# Mutating an antibody Fv against a TetR-like C-terminal domain

The target was a tetracycline repressor-like C-terminal domain-containing protein from Micromonosporaceae, and the sequence used may represent just one of its domains. The site combined helices, strands and loops, with a mix of charged and nonpolar side chains.

Target sequence: MSYYFTVSGDDVWDPALRIGHLFVSLADGAAVVLGIPSGLAPSDDDTCEVDPQVFPRFVGALFECYSESRHPVRRDLIRGILLTSLVLLDRGGLEVPPGFRGERELVEAVRLLAKAM

Starting Fv: VH: DVQLQESGPSLVKPSQTLSLTCSVTGDSVTNKVWSWIRKFPGNRLEYMGYVAVLGSTYYNPSLKSRISITRDTSKNQYYLDLNSVTTEDTATYYCANTGNGYWGQGTLVTVSA VL: DIVLTQSPATLSVTPGNSVSLSCRASQSVRNNLHWYQQKSHESPRLLIKYASTLQSGIPSRFRGRGRGTRFRLSINSVETEDFGMYFCQQDRDKPFTFGGGTKLEIK

The predicted pose of the binder on its target:
Amino acid sequence: MSYYFTVSGDDVWDPALRIGHLFVSLADGAAVVLGIPSGLAPSDDDTCEVDPQVFPRFVGALFECYSESRHPVRRDLIRGILLTSLVLLDRGGLEVPPGFRGERELVEAVRLLAKAM
Amino acid sequence: DVQLQESGPSLVKPSQTLSLTCSVTGDSVTNKVWSWIRKFPGNRLEYMGYVAVLGSTYYNPSLKSRISITRDTSKNQYYLDLNSVTTEDTATYYCANTGNGYWGQGTLVTVSA
Amino acid sequence: DIVLTQSPATLSVTPGNSVSLSCRASQSVRNNLHWYQQKSHESPRLLIKYASTLQSGIPSRFRGRGRGTRFRLSINSVETEDFGMYFCQQDRDKPFTFGGGTKLEIK
Repeated sequence: MSYYFTVSGDDVWDPALRIGHLFVSLADGAAVVLGIPSGLAPSDDDTCEVDPQVFPRFVGALFECYSESRHPVRRDLIRGILLTSLVLLDRGGLEVPPGFRGERELVEAVRLLAKAM
Repeated sequence: DVQLQESGPSLVKPSQTLSLTCSVTGDSVTNKVWSWIRKFPGNRLEYMGYVAVLGSTYYNPSLKSRISITRDTSKNQYYLDLNSVTTEDTATYYCANTGNGYWGQGTLVTVSA
Repeated sequence: DIVLTQSPATLSVTPGNSVSLSCRASQSVRNNLHWYQQKSHESPRLLIKYASTLQSGIPSRFRGRGRGTRFRLSINSVETEDFGMYFCQQDRDKPFTFGGGTKLEIK
């Protein structure tokens, strides 16, 4: 059974249900801490609509938090959410955060993760 | 400052592959989402697809598996390949970043025997 | 696919008069509706993003409004440089689609 993430009506990621639910829960938790909406809109039919205006803002905030933090635990907790979110942005044809491409190790990690998604 | 320029053949025979190049200046081809859009005789526009910042692609289902969009970072270019063309593929082809309103001048490609 | 229907197909106007162009979507596109102008032998020019946001360098005589399924582009006091084709475009759902266009021509 798959959980579906859609951007502009396009299915960009169809993980197993538990993985999809985990991602939404983690992203929403991070959104609460950051004080902004995530842009993820789950439905009763095992789908999650990704808001093409809100979600890029959320990912931008995740990226800033990750990049500016010196705290290794905070960076570790955010990184998984950030990498998956960047894959979704790219597959959806949405803008990535400013400065992200200058983070070479992160860019390579996103590309590697995208192959497993 | 961003400029887009299409290049490629103006005449292609049916069943062949239409191949076009978009040269990007004023920005890196890896910094934005870059699209191909075509305008048929009679002013009908069709969104064909894109290549995104990290290399993800999207193709209009109407083109099925005939379309491929790729890029070359070292040349700062991205490309359209459209296989198995017919006379119905005759159109003016544009490269674009629609989010910022950047468009090339367009290139007319005629498909005929 | 979301169909965008533009009307009228052709609009004849004397410079100085005002006009309004219509774009109707077959289902809601929220505010994800954009307006382009295209003059003969030119590339499309983005006028309005997100139904109502006037783009930099576009004269204030252009005004967009609407949400959901019904949208309008208004041009107050049409100038000779405004003649050409006008297209609406949606990016709410893939595949992204364009309207059939309205030709604005001199009366």

All structures and binding effects here are computed predictions, not measurements, and may be mistaken. Residues are numbered sequentially along each chain, with antibody residues marked VH or VL.

Initially, VH CDR-H2 lay against target Asp90 to Gly93, CDR-H1 reached target Arg101, and VL CDR-L3 met target Ser8 and Asp10. Each variant was built on the running best, beginning with this design, and compared with it.

## VH Leu54 to Tyr and VH Tyr58 to His

VH Leu54 packed against target Asp90, Phe100 and Val110, and its backbone hydrogen-bonded to Asp90. VH Tyr58 rested on target Asp10. The variant scored far below the starting design, with no reliable binding mode. Tyrosine may have been too bulky for the leucine's niche, although the histidine could also have been responsible.

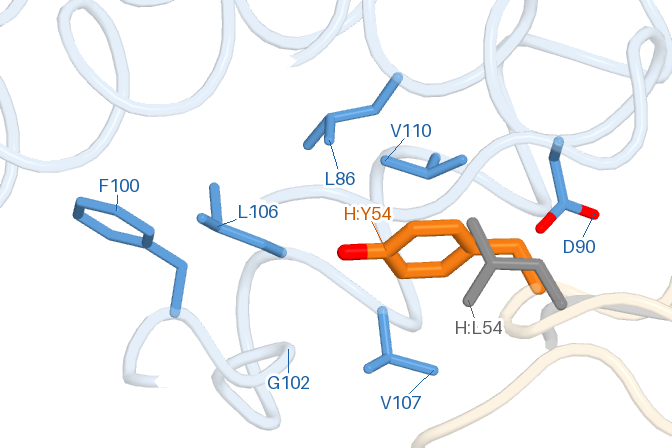
VH Leu54 to Tyr near target Asp90, Phe100 and Val110, with the old side chain gray, the new one orange and target residues blue. These views use one predicted model apiece and draw its polar contacts as dashes; some don't hold up in repeat predictions, and the text doesn't count them.

## VL Asn32 to Val and VL Asp91 to Pro

VL Asn32 only grazed target Gln53, as VL Asp91 did target Ser8. This pair scored far below the running best and could not be placed with confidence. Such light contacts did not explain the loss, but proline might have distorted CDR-L3.

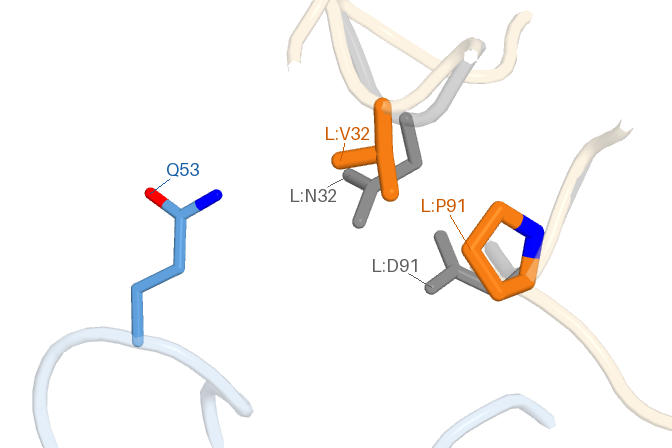
VL Asn32 to Val and VL Asp91 to Pro, overlaid on the earlier pose with target Gln53.

## VH Ala52 to Leu and VH Leu54 to Met

VH Ala52 sat against target Asp90, while VH Leu54 also reached Phe100 and Val110. The result fell far below the running best, and its docking was uncertain. Methionine preserved nonpolar character, so crowding at VH 52 was a plausible, though unisolated, cause.

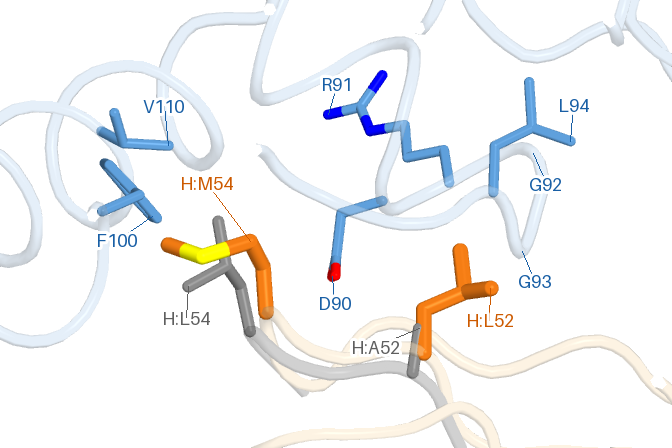
VH Ala52 to Leu and VH Leu54 to Met, overlaid on the earlier pose with target Asp90, Phe100 and Val110.

## VH Leu54 to Lys and VH Ser56 to Arg

VH Leu54 covered the nonpolar patch. VH Ser56 hydrogen-bonded to target Asp90 through both backbone and side chain and packed against Arg91. Together the mutations scored far below the running best, leaving no convincing complex. Despite the nearby aspartate, long cations probably suited neither a hydrophobic niche nor a compact hydrogen-bond network.

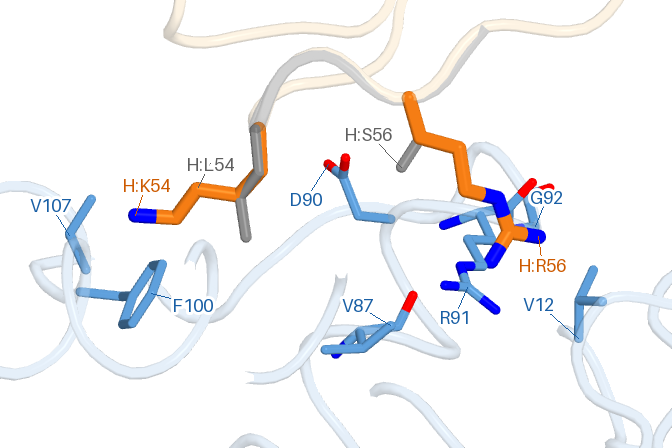
VH Leu54 to Lys and VH Ser56 to Arg, overlaid on the earlier pose with target Asp90, Arg91 and Phe100.

## VH Tyr50 to Pro and VH Gly55 to Leu

VH Tyr50 hydrogen-bonded to the target backbone at Arg91, Gly92 and Gly93, and the VH Gly55 backbone bonded to target Asp90. The variant scored far below the running best and found no dependable orientation. Proline removed the bonding hydroxyl, and either mutation could have strained CDR-H2.

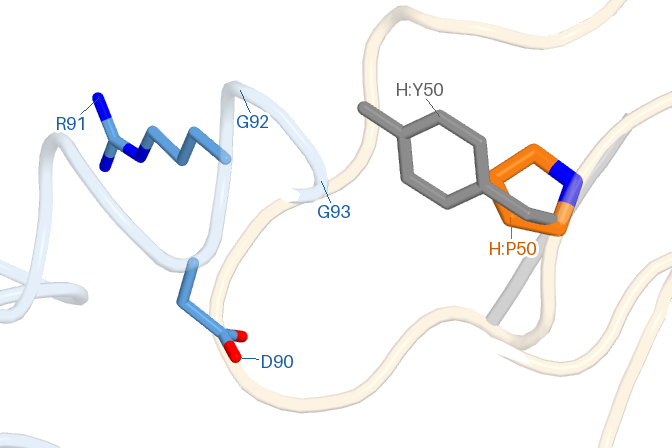
VH Tyr50 to Pro, overlaid on the earlier pose with target Asp90 to Gly93.

## VL Asn32 to Leu

VL Asn32 made only glancing contact with target Gln53. This variant scored above the starting design and became the running best. Leucine packed against Gln53, probably burying more surface, although the bond from VH Gly55 to target Asp90 disappeared. The earlier valine had less reach and was paired with a proline, so that result had not ruled out nonpolar residues here.

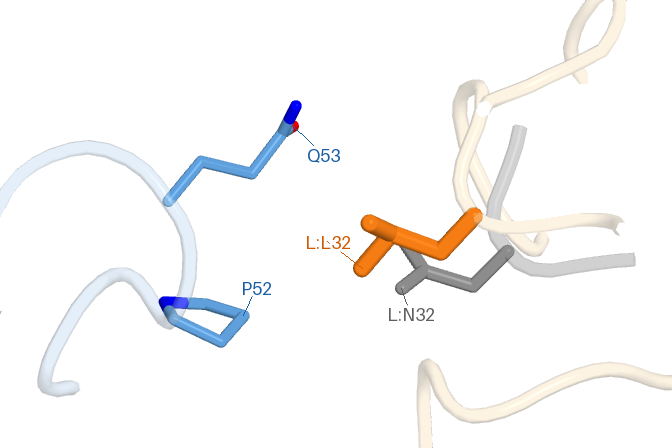
VL Asn32 to Leu beside target Pro52 and Gln53.

## VH Ala52 to His and VH Leu54 to Trp

VH Ala52 and Leu54 both pressed on target Asp90, with the leucine extending to Phe100 and Val110. The variant scored far below the running best, and no trustworthy arrangement emerged. Two added ring systems probably demanded more room than this surface offered.

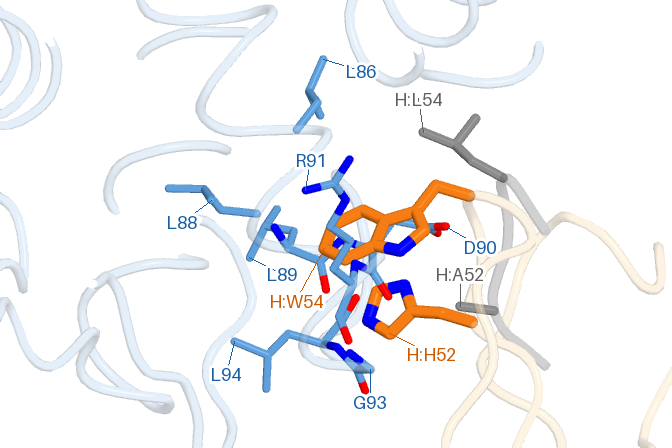
VH Ala52 to His and VH Leu54 to Trp, overlaid on the earlier pose with target Leu86, Asp90 and Arg91.

## VH Ser56 to Thr

VH Ser56 engaged target Asp90 through backbone and side chain and lay against Arg91. Threonine scored below the running best. It kept the side-chain bond and the packing but lost the backbone bond, suggesting that its extra methyl shifted the loop. VH Val33 gained a backbone bond to target Glu95, while VL Leu32 lost its packing on target Gln53 and VL Lys94 its bond to target Gly92.

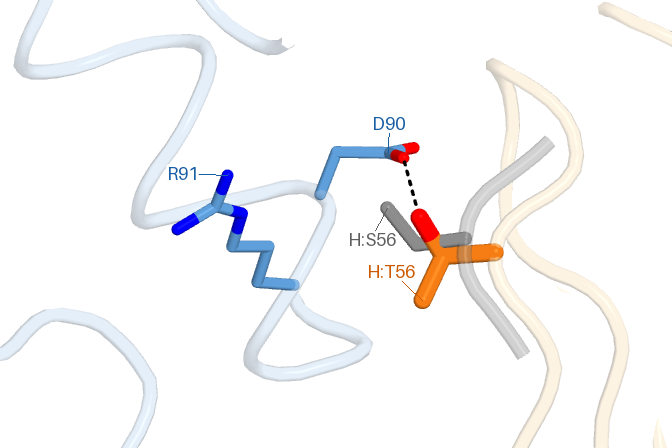
VH Ser56 to Thr beside target Asp90 and Arg91.

## VH Val53 to Pro and VH Gly99 to Ala

VH Val53 packed on target Val96 and Arg101 and made a backbone bond to Asp90. VH Gly99, in CDR-H3, had no consistent contact. The pair scored above the running best, and both mutations were carried forward.

Proline kept only the Val96 contact, while alanine packed on target Glu95. The backbones of VH Val33 and Gly55 now bonded to target Glu95 and Asp90, respectively. Both mutations may have stiffened their loops favorably, but their contributions could not be separated.

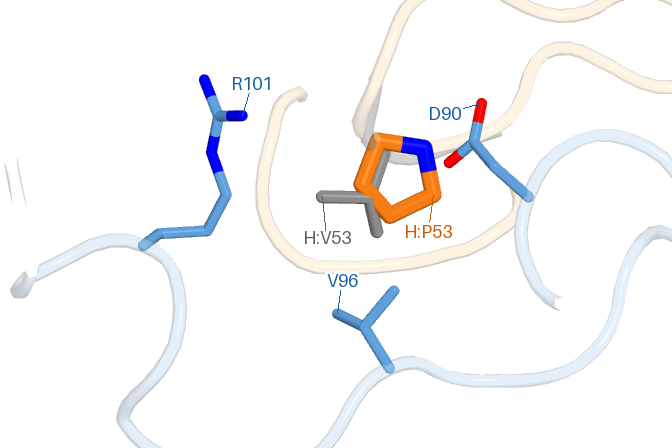
VH Val53 to Pro near target Asp90, Val96 and Arg101.

## VH Ala52 to Gly and VH Ala99 to Val

These two VH alanines rested on target Asp90 and Glu95, respectively. Replacing them gave a variant that scored far below the running best. Valine still packed on Glu95, but glycine scarcely reached Asp90, and VH Thr30, Val33 and Gly55 all lost backbone bonds to the target. A looser CDR-H2, crowding by valine, or both may have unseated VH.

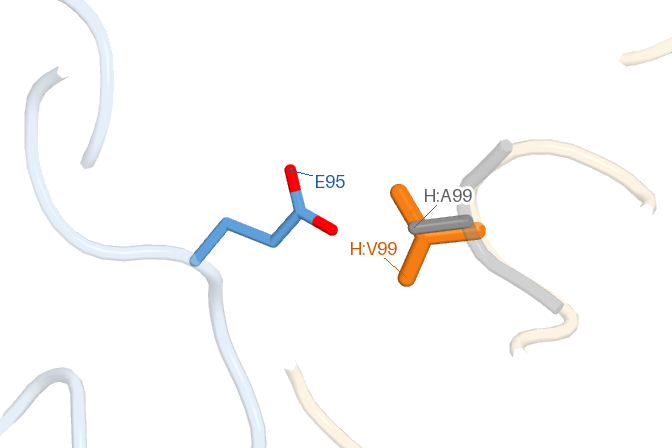
VH Ala99 to Val beside target Glu95.

## VH Gly55 to Arg and VH Tyr58 to Phe

The VH Gly55 backbone bonded to target Asp90, while VH Tyr58 by now only brushed target Asp10. The combination scored below the running best. Phenylalanine remained just as peripheral, but arginine lost the Asp90 bond and lay close to target Arg111, making charge repulsion a likely contributor.

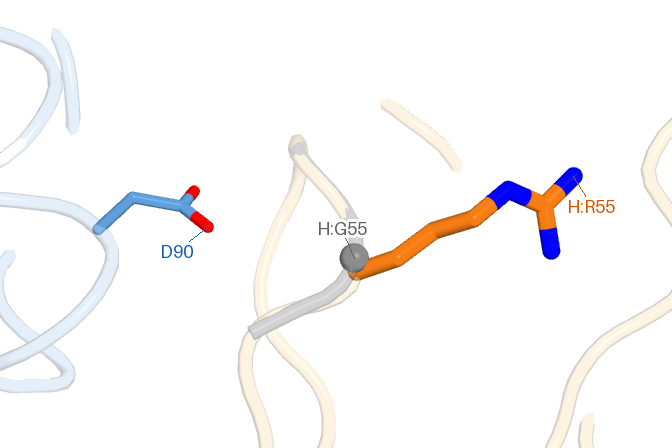
VH Gly55 to Arg near target Asp90.

## VH Thr30 to Gly and VL Lys94 to Arg

The VH Thr30 backbone bonded to target Arg101. VL Lys94 formed a salt bridge with target Asp10, a backbone-to-backbone bond with Ser8 and a bond to the Gly92 backbone. The variant came in below the running best.

Both positions kept these contacts, arginine added a bond to the target Arg91 backbone, and VH Val33 gained packing on target Glu95. However, VH Tyr50 lost its bond to target Gly92, and VL Arg30 its salt bridge with target Asp51. The larger cation may have disturbed the neighboring network, or glycine may have loosened CDR-H1.

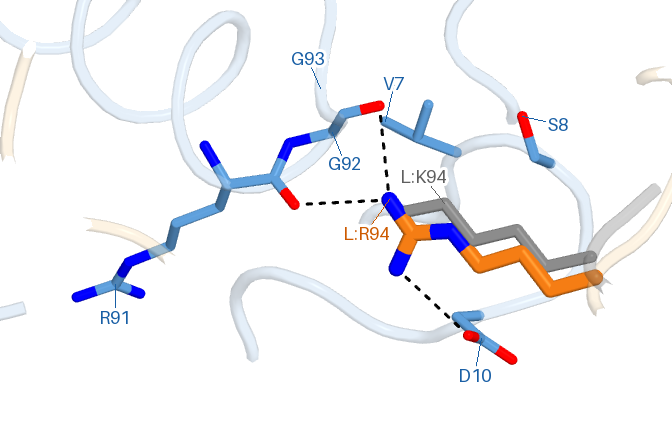
VL Lys94 to Arg among target Ser8, Asp10, Arg91 and Gly92.

## VH Tyr50 to Ser and VH Ala52 to Leu

VH Tyr50 bonded to the target backbone from Arg91 to Gly93, and VH Ala52 touched target Asp90. This variant scored far below the running best, with its position on the target unresolved. Serine's hydroxyl probably could not reach as far as tyrosine's, and leucine may again have been too large.

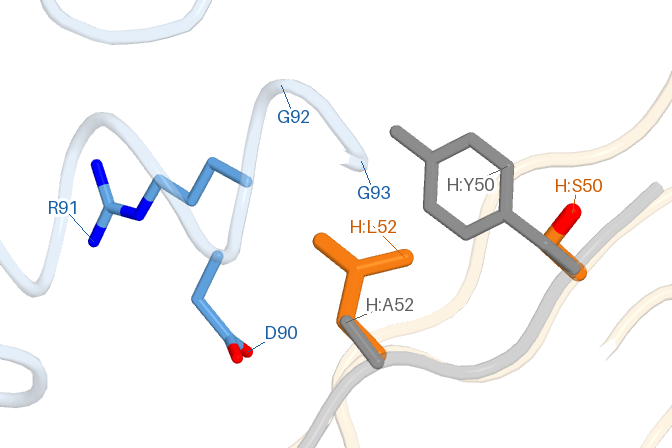
VH Tyr50 to Ser and VH Ala52 to Leu, overlaid on the earlier pose with target Asp90 to Gly93.

## VH Tyr58 to Arg and VL Asp93 to Leu

VH Tyr58 skimmed target Asp10, and VL Asp93 lay lightly against target Ser8 and Gly9. The variant scored above the running best and replaced it.

Arginine formed a salt bridge with Asp10 and packed against it and target Arg91, while leucine stayed peripheral. VH Thr30 and Val33 gained packing, although the salt bridges from VL Arg30 to target Asp51 and VL Arg92 to target Glu49 were lost. Adding a cation and removing an anion near Asp10 could both have helped.

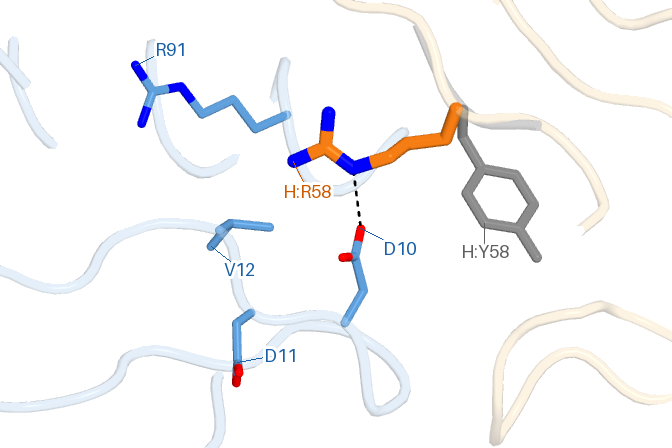
VH Tyr58 to Arg beside target Asp10 and Arg91.

## VH Tyr50 to Thr and VL Leu93 to Ile

VH Tyr50 packed on target Gly93 and bonded to the backbone there and at Arg91 and Gly92. VL Leu93 grazed target Ser8 and Gly9. The pair scored far below the running best.

Threonine made no lasting contact, and isoleucine only brushed Ser8. VH Arg58 gained bonds to the target backbone at Val7 and Gly92, but VH Gly55 lost its bond and VH Thr30 and Ser56 lost packing. The missing tyrosine was the likelier cause.

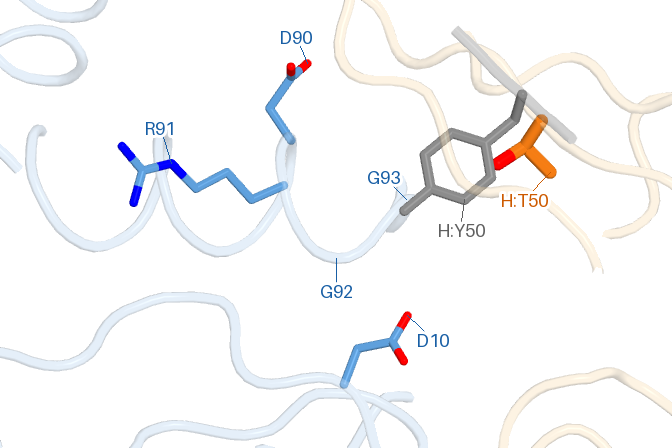
VH Tyr50 to Thr near target Arg91, Gly92 and Gly93.

## VH Val33 to Arg and VH Leu54 to Asn

VH Val33 packed on target Gly93 and Glu95, with a backbone bond to the latter, and VH Leu54 occupied the nonpolar patch. The variant scored far below the running best and lacked a credible docked structure. Arginine may have been too large, and asparagine too polar for target Phe100 and Val110.

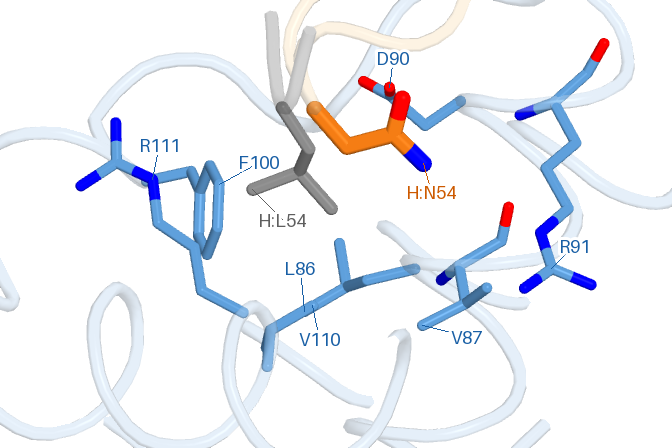
VH Leu54 to Asn, overlaid on the earlier pose with target Asp90, Phe100 and Val110.

## VH Lys32 to Arg

VH Lys32 packed against target Glu95. The variant scored about level with the running best and was not adopted. Arginine made only slight contact with Glu95, and VH Val33 lost its packing there. Retaining the positive charge may have mattered more than these details.

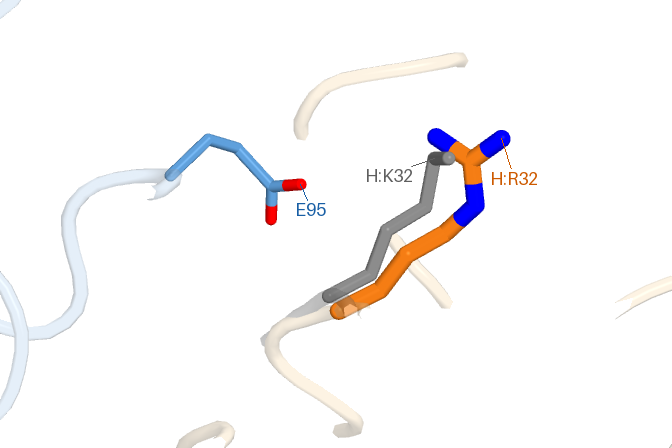
VH Lys32 to Arg beside target Glu95.

## The best design and what the target favored

The best design carried VH Val53 to Pro, Tyr58 to Arg and Gly99 to Ala, together with VL Asn32 to Leu and Asp93 to Leu. It scored far above the start and had a confidently predicted interface.

Final Fv: VH: DVQLQESGPSLVKPSQTLSLTCSVTGDSVTNKVWSWIRKFPGNRLEYMGYVAPLGSTRYNPSLKSRISITRDTSKNQYYLDLNSVTTEDTATYYCANTANGYWGQGTLVTVSA VL: DIVLTQSPATLSVTPGNSVSLSCRASQSVRNLLHWYQQKSHESPRLLIKYASTLQSGIPSRFRGRGRGTRFRLSINSVETEDFGMYFCQQDRLKPFTFGGGTKLEIK

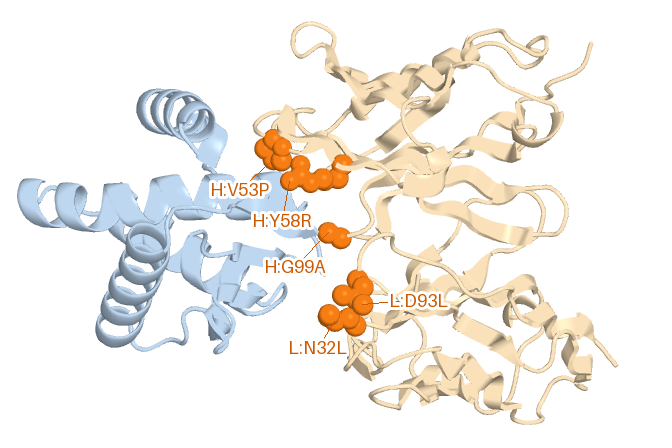
The final complex, with the target pale blue, the Fv pale orange and side chains that differ from the start as orange spheres.

The predictions favored a compact CDR-H2 around target Asp90, with small side chains at VH Ala52, Gly55 and Ser56. Beside them, VH Leu54 supplied an aliphatic group for target Phe100 and Val110, and VH Tyr50 a long-reaching hydroxyl for the target backbone at Arg91 to Gly93. Every variant altering VH 50, 52 or 54 scored far below the running best, although each carried two mutations.

Around this core, the predictions favored cations at VH 58 and VL 94 for target Asp10, leucine at VL 32 for target Pro52 and Gln53, and modest nonpolar groups at VH 53 and 99 for target Val96 and Glu95. Of the retained mutations, only VL Leu32 was tested alone. The changes to avoid, by these predictions, were added bulk around Asp90, loss of VH Tyr50, polar or oversized groups in the nonpolar patch, and extra positive charge near target Arg111.